# Designing a minibinder for 3-methyl-2-oxobutanoate hydroxymethyltransferase

The target is bacterial 3-methyl-2-oxobutanoate hydroxymethyltransferase.

Target sequence: MKLLVIIFASTIFTSTFAQNQFSEADAHKVVNIFFEGFHKGDTLLMKSVMANAIIMQTAYTDKKGRPKLNSDDPNGFLSAIANRQADQKWDERLLDYKVEIDGNLAHVWTPYEFWFNENFSHCGANSFTLAKFDDGWKIIHLIDSRRKEGCK

Starting binder sequence: SSEAEEQLKELEEMADEALALKKKLKSGDDGDDAEEIKEELADLSFDFMMKAFKLAAKNPELKEKLQKMMKRVFNQ

Predicted complex (target, then binder):
């Protein structure tokens, strides 16, 4: 009366592979959490998706027409966000997402406009490099460009 | 430090520029350029504020001075 059992092992194989992959929607979510914190002045929310050793930079052209690269101290950047006045409206508008994913590495390219207190300020693009950590995916490098030409 | 003094000088110049733009908008002397002046003021004001907070984060002794400067630019 002991039939069995061995036949039942084969049914297990059909259920396993659907949900393990970091998706483009997941990459969007990491970037969107960062900007939700930025818009709200919520630096704890921002830090939840930032690597401890994050590199933050801006590539721009100075007033004399010279190419420059500014590297920000992440703590100074976060301090500025934490100290914003509550009546200010910071509005980074992401115009698109272009995502590349390879294993534990992802990249998100976001053209953007920045508006301050409902007035246009500047545009550019953000380049986000994401990596997988034990506690989730984090931004390891954020570099943006900034211009006033070819916007809106 | 000498670097902090240079940054303070830059911030004072940015604050004066922002106030000049606000004055143009308030007096109606902006002519047909009102939208461009508002955009320039938004960009300058945000850049000024970010630089002021970053300098204050590195130089806590300057916080009160930088807060007064920001109040001058952003007061109602």
């Amino acid at each position: 009366m002991k039939l069995l059992v061995i036949i039942f092992a084969s049914t297990i194989f059909t259920s396993t592979f659907a949900q393990n992959q970091f998706s483009e929607a997941d990459a969007h979510k990491v970037v969107n959490i960062f900007f939700e914190g930025f818009h709200k002045g919520d630096t704890l929310l921002m830090k939840s998706v930032m690597a401890n050793a994050i590199i933050m930079q801006t590539a721009y052209t100075d007033k004399k027409g010279r190419p420059k690269l500014n590297s920000d101290d992440p703590n100074g950047f976060l301090s500025a966000i934490a100290n914003r006045q509550a009546d200010q409206k910071w509005d980074e508008r992401l115009l698109d997402y272009k995502v590349e994913i390879d294993g534990n590495l992802a990249h998100v390219w976001t053209p953007y406009e920045f508006w301050f207190n409902e007035n246009f300020s500047h545009c550019g693009a953000n380049s986000f490099t994401l990596a997988k950590f034990d506690d989730g995916w984090k931004i390891i490098h954020l570099i943006d460009s900034r211009r006033k030409e070819g916007c809106k | 430090s000498s670097e902090a003094e240079e940054q303070l000088k830059e911030l004072e110049e940015m604050a004066d520029e922002a106030l000049a733009l606000k004055k143009k908008l308030k007096s109606g002397d902006d002519g047909d350029d009102a939208e461009e002046i508002k955009e320039e003021l938004a960009d300058l004001s945000f850049d000024f504020m970010m630089k002021a907070f970053k300098l204050a984060a590195k130089n806590p002794e300057l916080k009160e001075k930088l807060q007064k400067m920001m109040k001058r630019v952003f007061n109602q």

All structures and binding effects described here are computed, not measured.

## The binder's second helix and C-terminal tail

Would replacing the starting design with the F46L mutant improve binding?

No, the prediction is a setback. Binder Phe46, on the second helix, rests against the target's Trp90, Phe114 and Phe116. Leucine loses Phe116, and binder Asp43 also loses its hydrogen bond to target His122. An aromatic ring probably spans this patch better than a smaller aliphatic side chain. The starting design remains the best design so far, and a swap is carried forward only when its mutant does better.

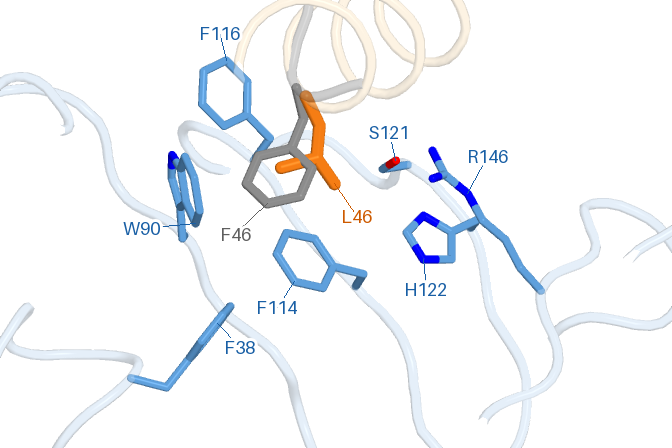
F46L is shown with the old side chain in gray, the new one in orange, and target residues including Trp90, Phe114 and Phe116 in blue. Only one of the repeated predictions is pictured each time, with dashes for its possible hydrogen bonds; the text follows the consensus of the predictions, so the two can differ.

What happens to binding when the binder carries A42R and D43T?

Predicted binding deteriorates sharply. On the second helix, binder Ala42 lies against target Asn119, while binder Asp43 hydrogen-bonds to the target's Ser121 and His122 and forms a salt bridge with its Arg146. The mutant cannot be placed reliably on the target, so its contacts are unknown. Crowding by the long arginine is plausible, but neither swap can be singled out.

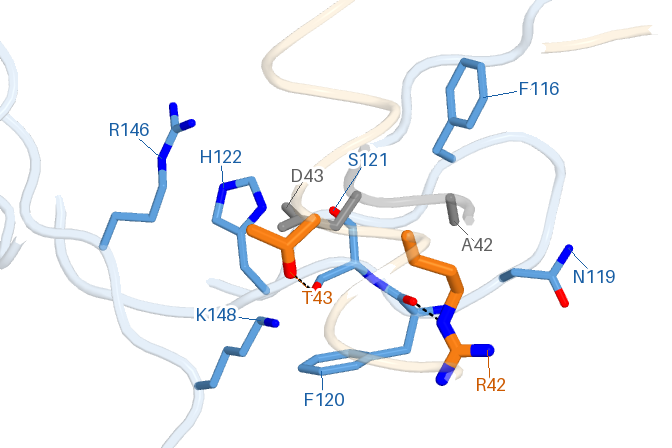
A42R and D43T are shown with target Asn119, Ser121, His122 and Arg146.

What does Q76L do to the interaction with the target?

Nothing notable; the modelled interaction holds. Gln76, at the binder's C-terminus, has no consistent partner, whereas leucine meets target Gln85. A contact between a chain end and a polar side chain may simply be worth little.

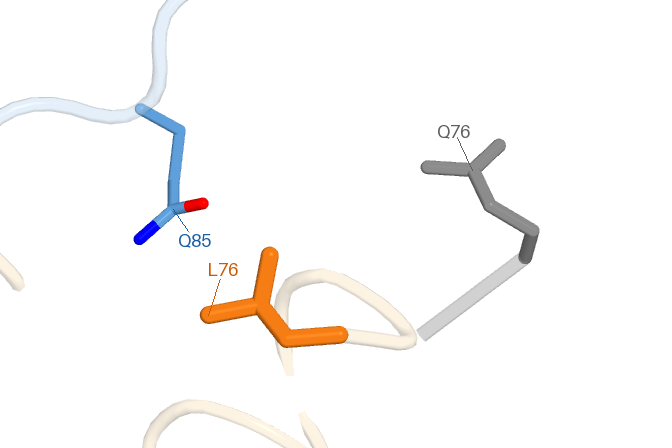
Q76L is shown near target Gln85, with the old binder laid onto the new pose.

Do E39R and D47E together leave binding unchanged?

No, predicted binding goes down steeply. On the second helix, binder Glu39 forms a salt bridge with target Lys152, and binder Asp47 with target Arg146. Arginine at 39 keeps a contact with target Phe120 but loses the bridge. Glutamate at 47, though still acidic, finds no lasting partner. New contacts from binder Asp43 to target Ser121 and Lys148 apparently cannot make up for the lost charge pairs.

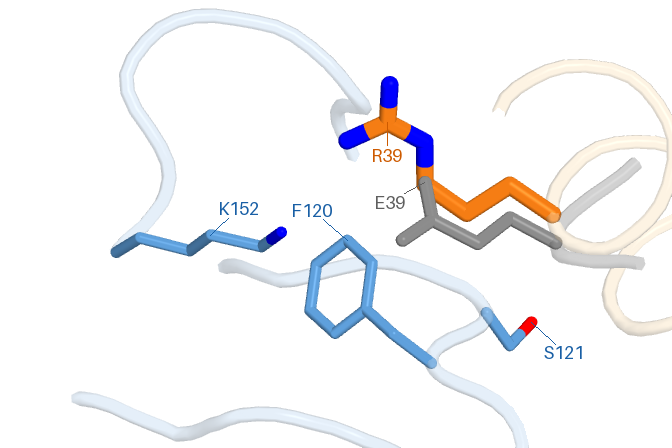
E39R is shown with target Phe120, Ser121 and Lys152.

## Around the target's Trp90 and Phe116

Would a mutant with E40I and M50R improve on the best design so far?

No, a large setback is predicted. Binder Glu40 only grazes target Lys148, and isoleucine there makes no stable contact. Further along the second helix, Met50 nestles against the target's Phe77, Ala80 and Trp90. Arginine gives up that packing and brings a positive charge close to target Arg146. This looks like the costlier swap, although neither is tested alone.

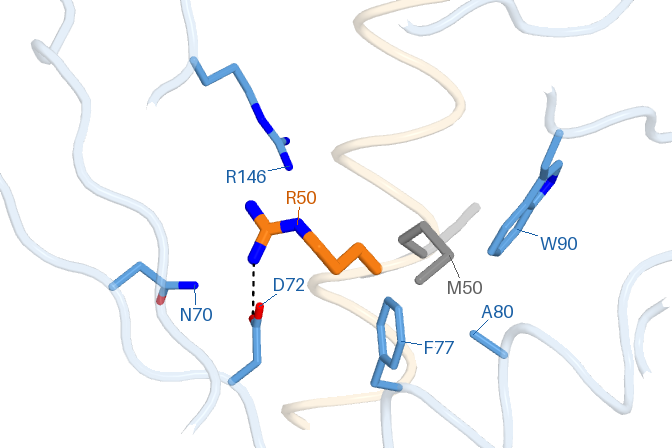
M50R is shown with target Phe77, Ala80, Trp90 and Arg146.

What happens to binding with D43G and S45F in the binder?

Binding is expected to deteriorate greatly. Glycine at 43 gives up the hydrogen bonds to target Ser121 and His122 and the salt bridge to target Arg146. Phenylalanine at 45 touches target Phe116, as serine did, but the binder's Phe46, Met49 and Phe74 all lose that ring, even as some contacts form elsewhere. The bulky newcomer may displace its neighbours, though its effect cannot be separated from the glycine's.

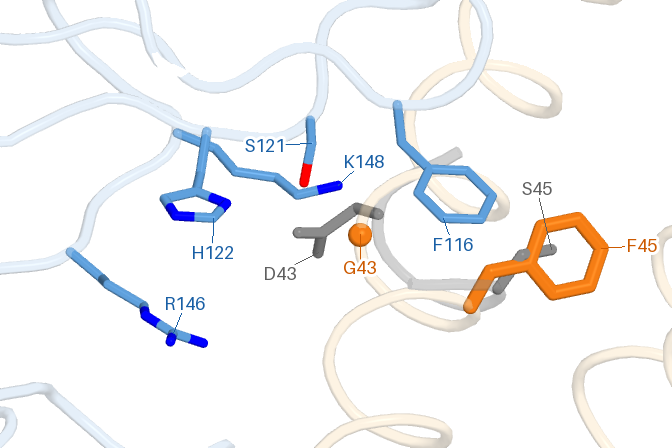
D43G and S45F are shown with target Phe116, Ser121, His122 and Arg146.

What does F46A do to the interaction?

It loosens the modelled interaction. Alanine still touches target Phe114 and Phe116 but falls short of Trp90, and added packing between binder Lys54 and target Asp72 does not rescue it. As with leucine, the likely problem is that part of the aromatic patch goes uncovered.

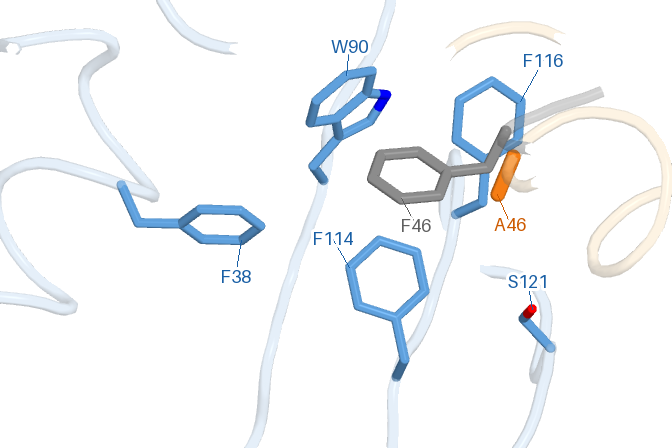
F46A is shown with target Trp90, Phe114 and Phe116.

Do M49V and F53N leave binding unchanged?

No, predicted binding goes up. Both positions lie on the second helix. Valine at 49 keeps methionine's contact with target Gln88 but loses Trp90 and Phe116. Asparagine at 53 sits against target Ala80 and Asn83, as phenylalanine did, and adds a hydrogen bond to the Ala80 backbone. Binder Ala42 also gains target Ser121. The new hydrogen bond may explain the gain, but neither swap is isolated. This mutant becomes the best design so far, and both swaps carry forward.

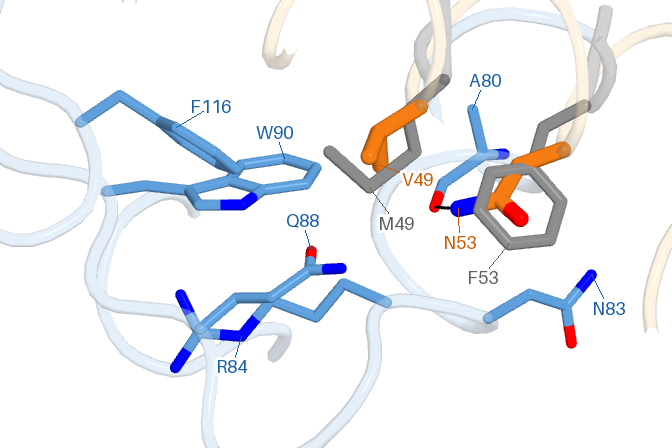
M49V and F53N are shown with target Ala80, Asn83, Gln88 and Trp90.

## Along the second helix's binding face

Would adding D43S and V49I improve the best design so far?

No, it is predicted to be a lateral change. Serine at 43 stays against target Ser121 but lacks aspartate's hydrogen bonds and salt bridge. Isoleucine at 49 trades target Gln88 for Phe116, which binder Phe74 loses. Binder Phe46 gains target Phe38, and binder Lys54 gains target Phe77. Either the new packing compensates, or the polar bonds of binder Asp43 matter less than they appear to.

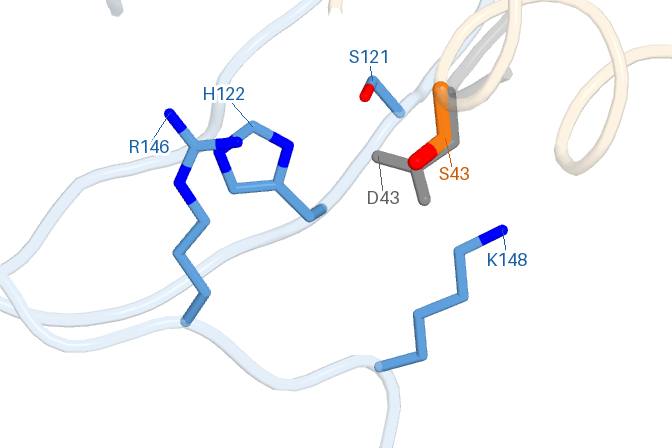
D43S is shown with target Ser121, His122, Arg146 and Lys148.

What happens to binding when the binder carries S45G?

Binding is expected to stay level. Binder Ser45 leans on target Phe116, while glycine only brushes it. This suggests that the serine side chain contributes little.

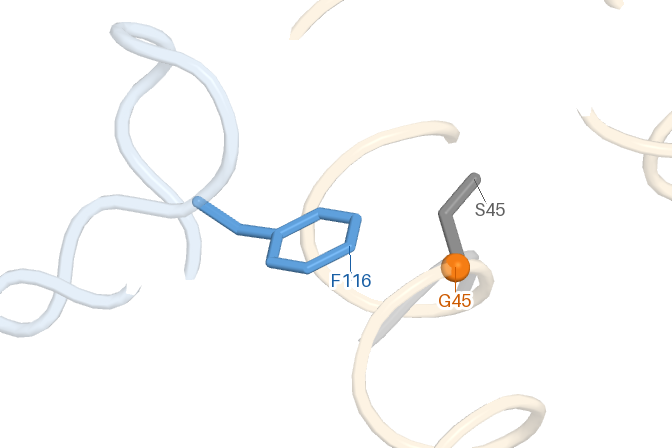
S45G is shown with target Phe116.

What do A42G and A57D do to the interaction?

They are predicted to loosen it greatly. Binder Ala42 fits against target Asn119 and Ser121, and binder Ala57 skims target Ser79 and Asn83. No trustworthy arrangement of the complex emerges for the mutant, so contacts cannot settle the cause. Glycine may destabilize the second helix, and aspartate may bring an unpaired charge to the interface's edge.

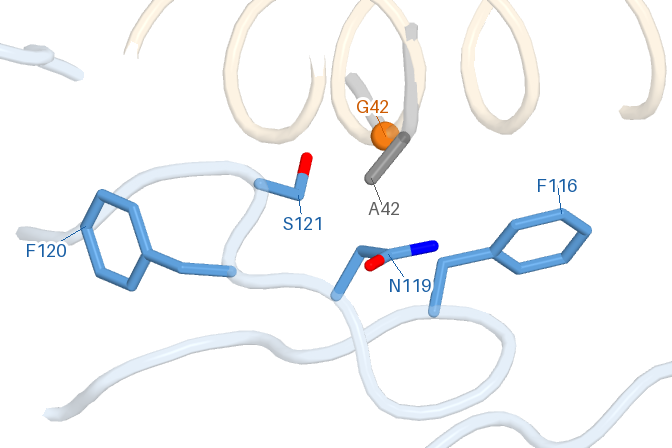
A42G is shown with target Phe116, Asn119, Phe120 and Ser121.

Do V49I and M50F leave binding unchanged?

Yes, computed binding is about the same. Phenylalanine at 50 meets the same target residues as methionine: Phe77, Ala80 and Trp90. Isoleucine at 49 keeps target Gln88 and adds Phe116, but binder Phe74 loses that ring and binder Ala42 loses target Ser121. The packing seems to be redistributed with no net benefit.

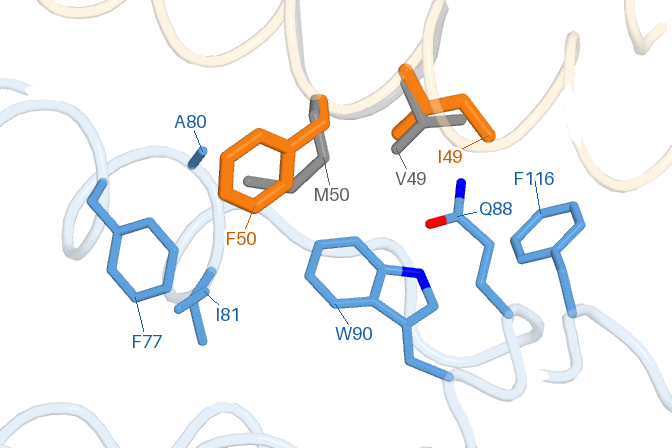
V49I and M50F are shown with target Phe77, Ala80, Gln88, Trp90 and Phe116.

## The aromatic core and the charged periphery

Would the F46Y mutant improve on the best design so far?

No, the prediction is a sideways move. Tyrosine keeps the target's Trp90, Phe114 and Phe116 and also reaches its His122. Set beside leucine and alanine, this suggests that the ring is what matters, and that the hydroxyl is merely tolerated.

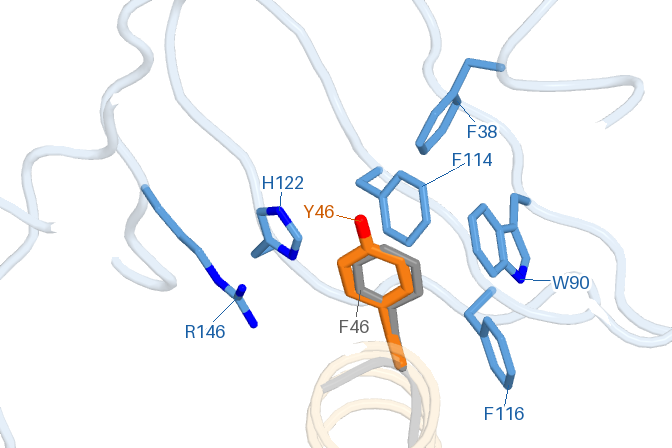
F46Y is shown with target Trp90, Phe114, Phe116 and His122.

What happens to binding when E39L accompanies F46Y?

Predicted binding deteriorates. Tyrosine makes the same contacts as it does alone, where it is neutral, which points to E39L. Leucine touches target Phe120 and Lys148 but cannot replace glutamate's salt bridge to target Lys152. That loss seems to outweigh a new contact from binder Val49 to target Phe116 and a hydrogen bond from binder Asn53 to target Gln88.

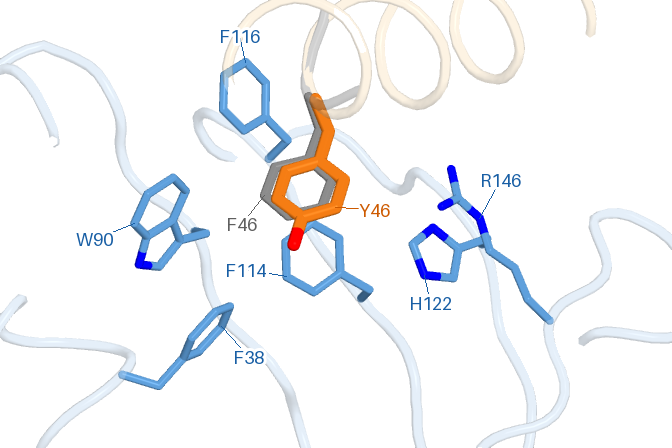
F46Y in the double mutant is shown with target Trp90, Phe114, Phe116 and His122.

What does M50Y do to the interaction?

It tightens the modelled interaction. Tyrosine preserves methionine's contacts with target Phe77, Ala80 and Trp90, and also touches and hydrogen-bonds to target Asp72. Phenylalanine, tested alongside V49I, brings no gain, so the hydroxyl is the likely advantage: it reaches an acid beside an otherwise hydrophobic patch. M50Y joins M49V and F53N in the best design so far.

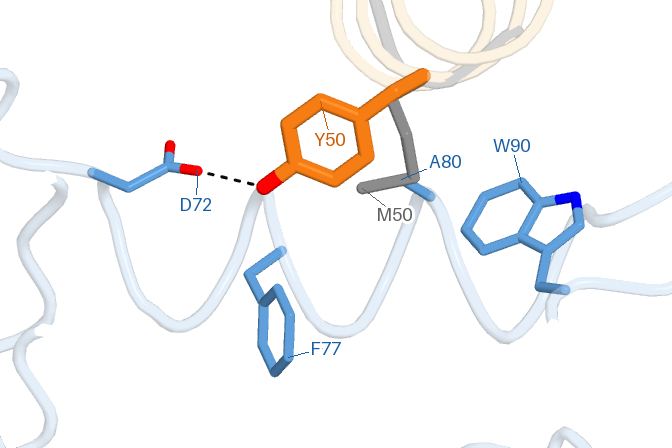
M50Y is shown with target Asp72, Phe77, Ala80 and Trp90.

Do E17P and E39V leave binding unchanged?

No, computed binding goes down. Proline at 17 removes a salt bridge to target Lys63 and may distort the binder's first helix. Valine at 39 contacts target Phe120 and Lys148, but the salt bridge to Lys152 and a backbone hydrogen bond with Lys148 disappear. Binder Asp43 gains a bridge to target Lys148, and binder Val49 reaches target Phe116, apparently without offsetting the losses. Either swap could contribute.

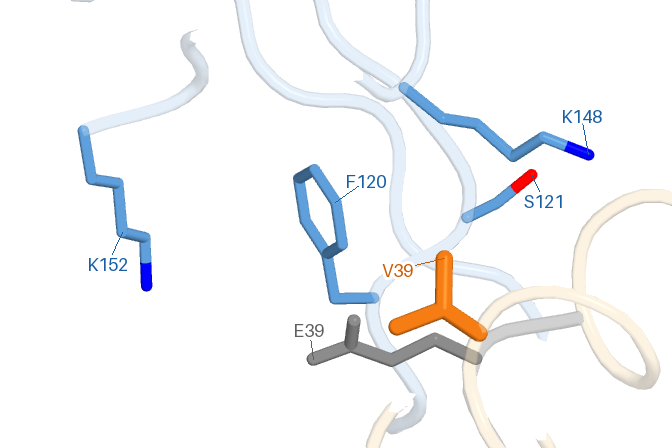
E39V is shown with target Phe120, Lys148 and Lys152.

Would adding D32K and Q67R improve the best design so far?

No, a lateral change is predicted. Binder position 32 lies in a loop and position 67 on the third helix. Neither engages the target consistently before or after the swaps, which probably explains why the added positive charge makes little difference.

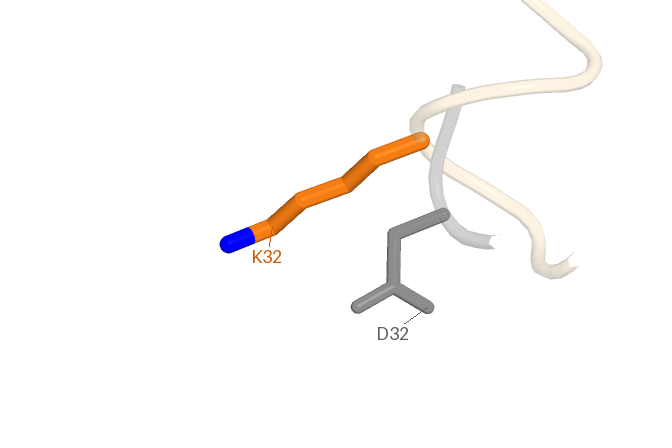
D32K is shown with no target residue close enough to be drawn.

What happens to binding when the binder carries F46A and Y50V?

Binding is predicted to deteriorate severely. Alanine at 46 again loses target Trp90. Valine at 50 keeps only Trp90, giving up target Phe77, Ala80 and the hydrogen bond to Asp72. Binder Asn53 also slips off target Asn83. Shrinking both rings, about a helical turn apart, probably leaves the centre of the interface underfilled.

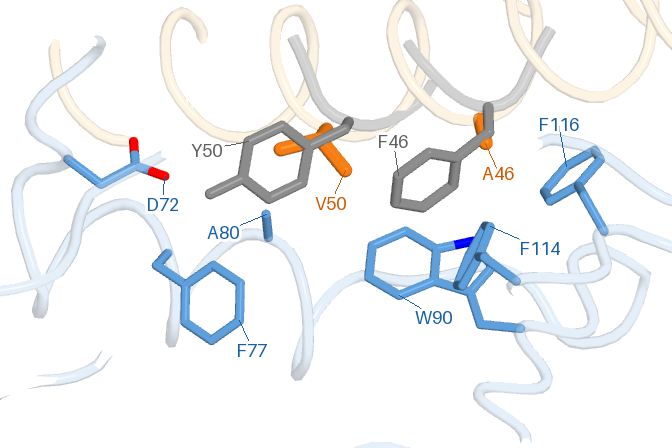
F46A and Y50V are shown with target Asp72, Phe77, Trp90, Phe114 and Phe116.

## The whole interface

The best design overall carries M49V, M50Y and F53N. It is predicted to bind far better than the starting design, and its interface is modelled with confidence.

Final binder sequence: SSEAEEQLKELEEMADEALALKKKLKSGDDGDDAEEIKEELADLSFDFVYKANKLAAKNPELKEKLQKMMKRVFNQ

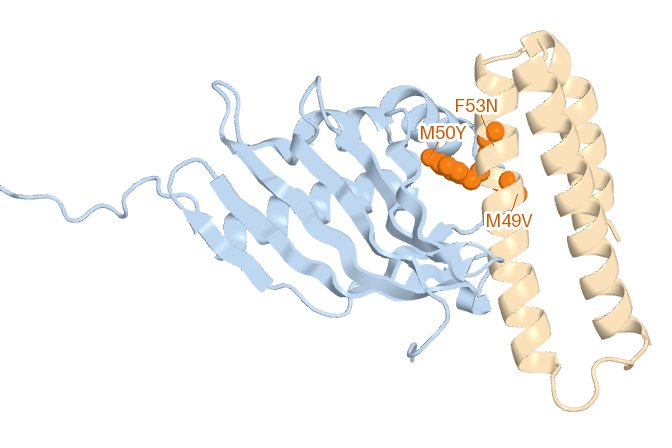
The final complex is shown with the target in pale blue, the binder in pale orange, and the M49V, M50Y and F53N side chains as orange spheres.

The predictions favor a binder whose second helix carries the interface, with aromatic side chains at its centre. Position 46 suits phenylalanine or tyrosine, spanning the target's Trp90, Phe114 and Phe116. Position 50 does best with tyrosine, which covers the target's Phe77, Ala80 and Trp90 while hydrogen-bonding to its Asp72. Asparagine at 53, bonded to the target's Ala80 backbone, is favored in combination with valine at 49.

Around this core, the predictions favor complementary charges, most clearly binder Glu39 opposite target Lys152. The final design also pairs binder Asp43 and Asp47 with target Arg146, binder Lys54 with target Asp72, and binder Glu17 with target Lys63, though their separate contributions are untested. Serine can stand in at 43 when isoleucine occupies 49. Alanine is the safest choice at 42, and serine or glycine serves at 45.

The predictions argue against smaller aliphatic residues at 46 and against removing the acid at 39. On the less direct evidence of paired swaps, they also disfavor arginine or valine at 50, a bulky ring at 45, glycine or arginine at 42, and glycine or threonine at 43. The swaps tried at 32, 67 and 76 offer no predicted gain.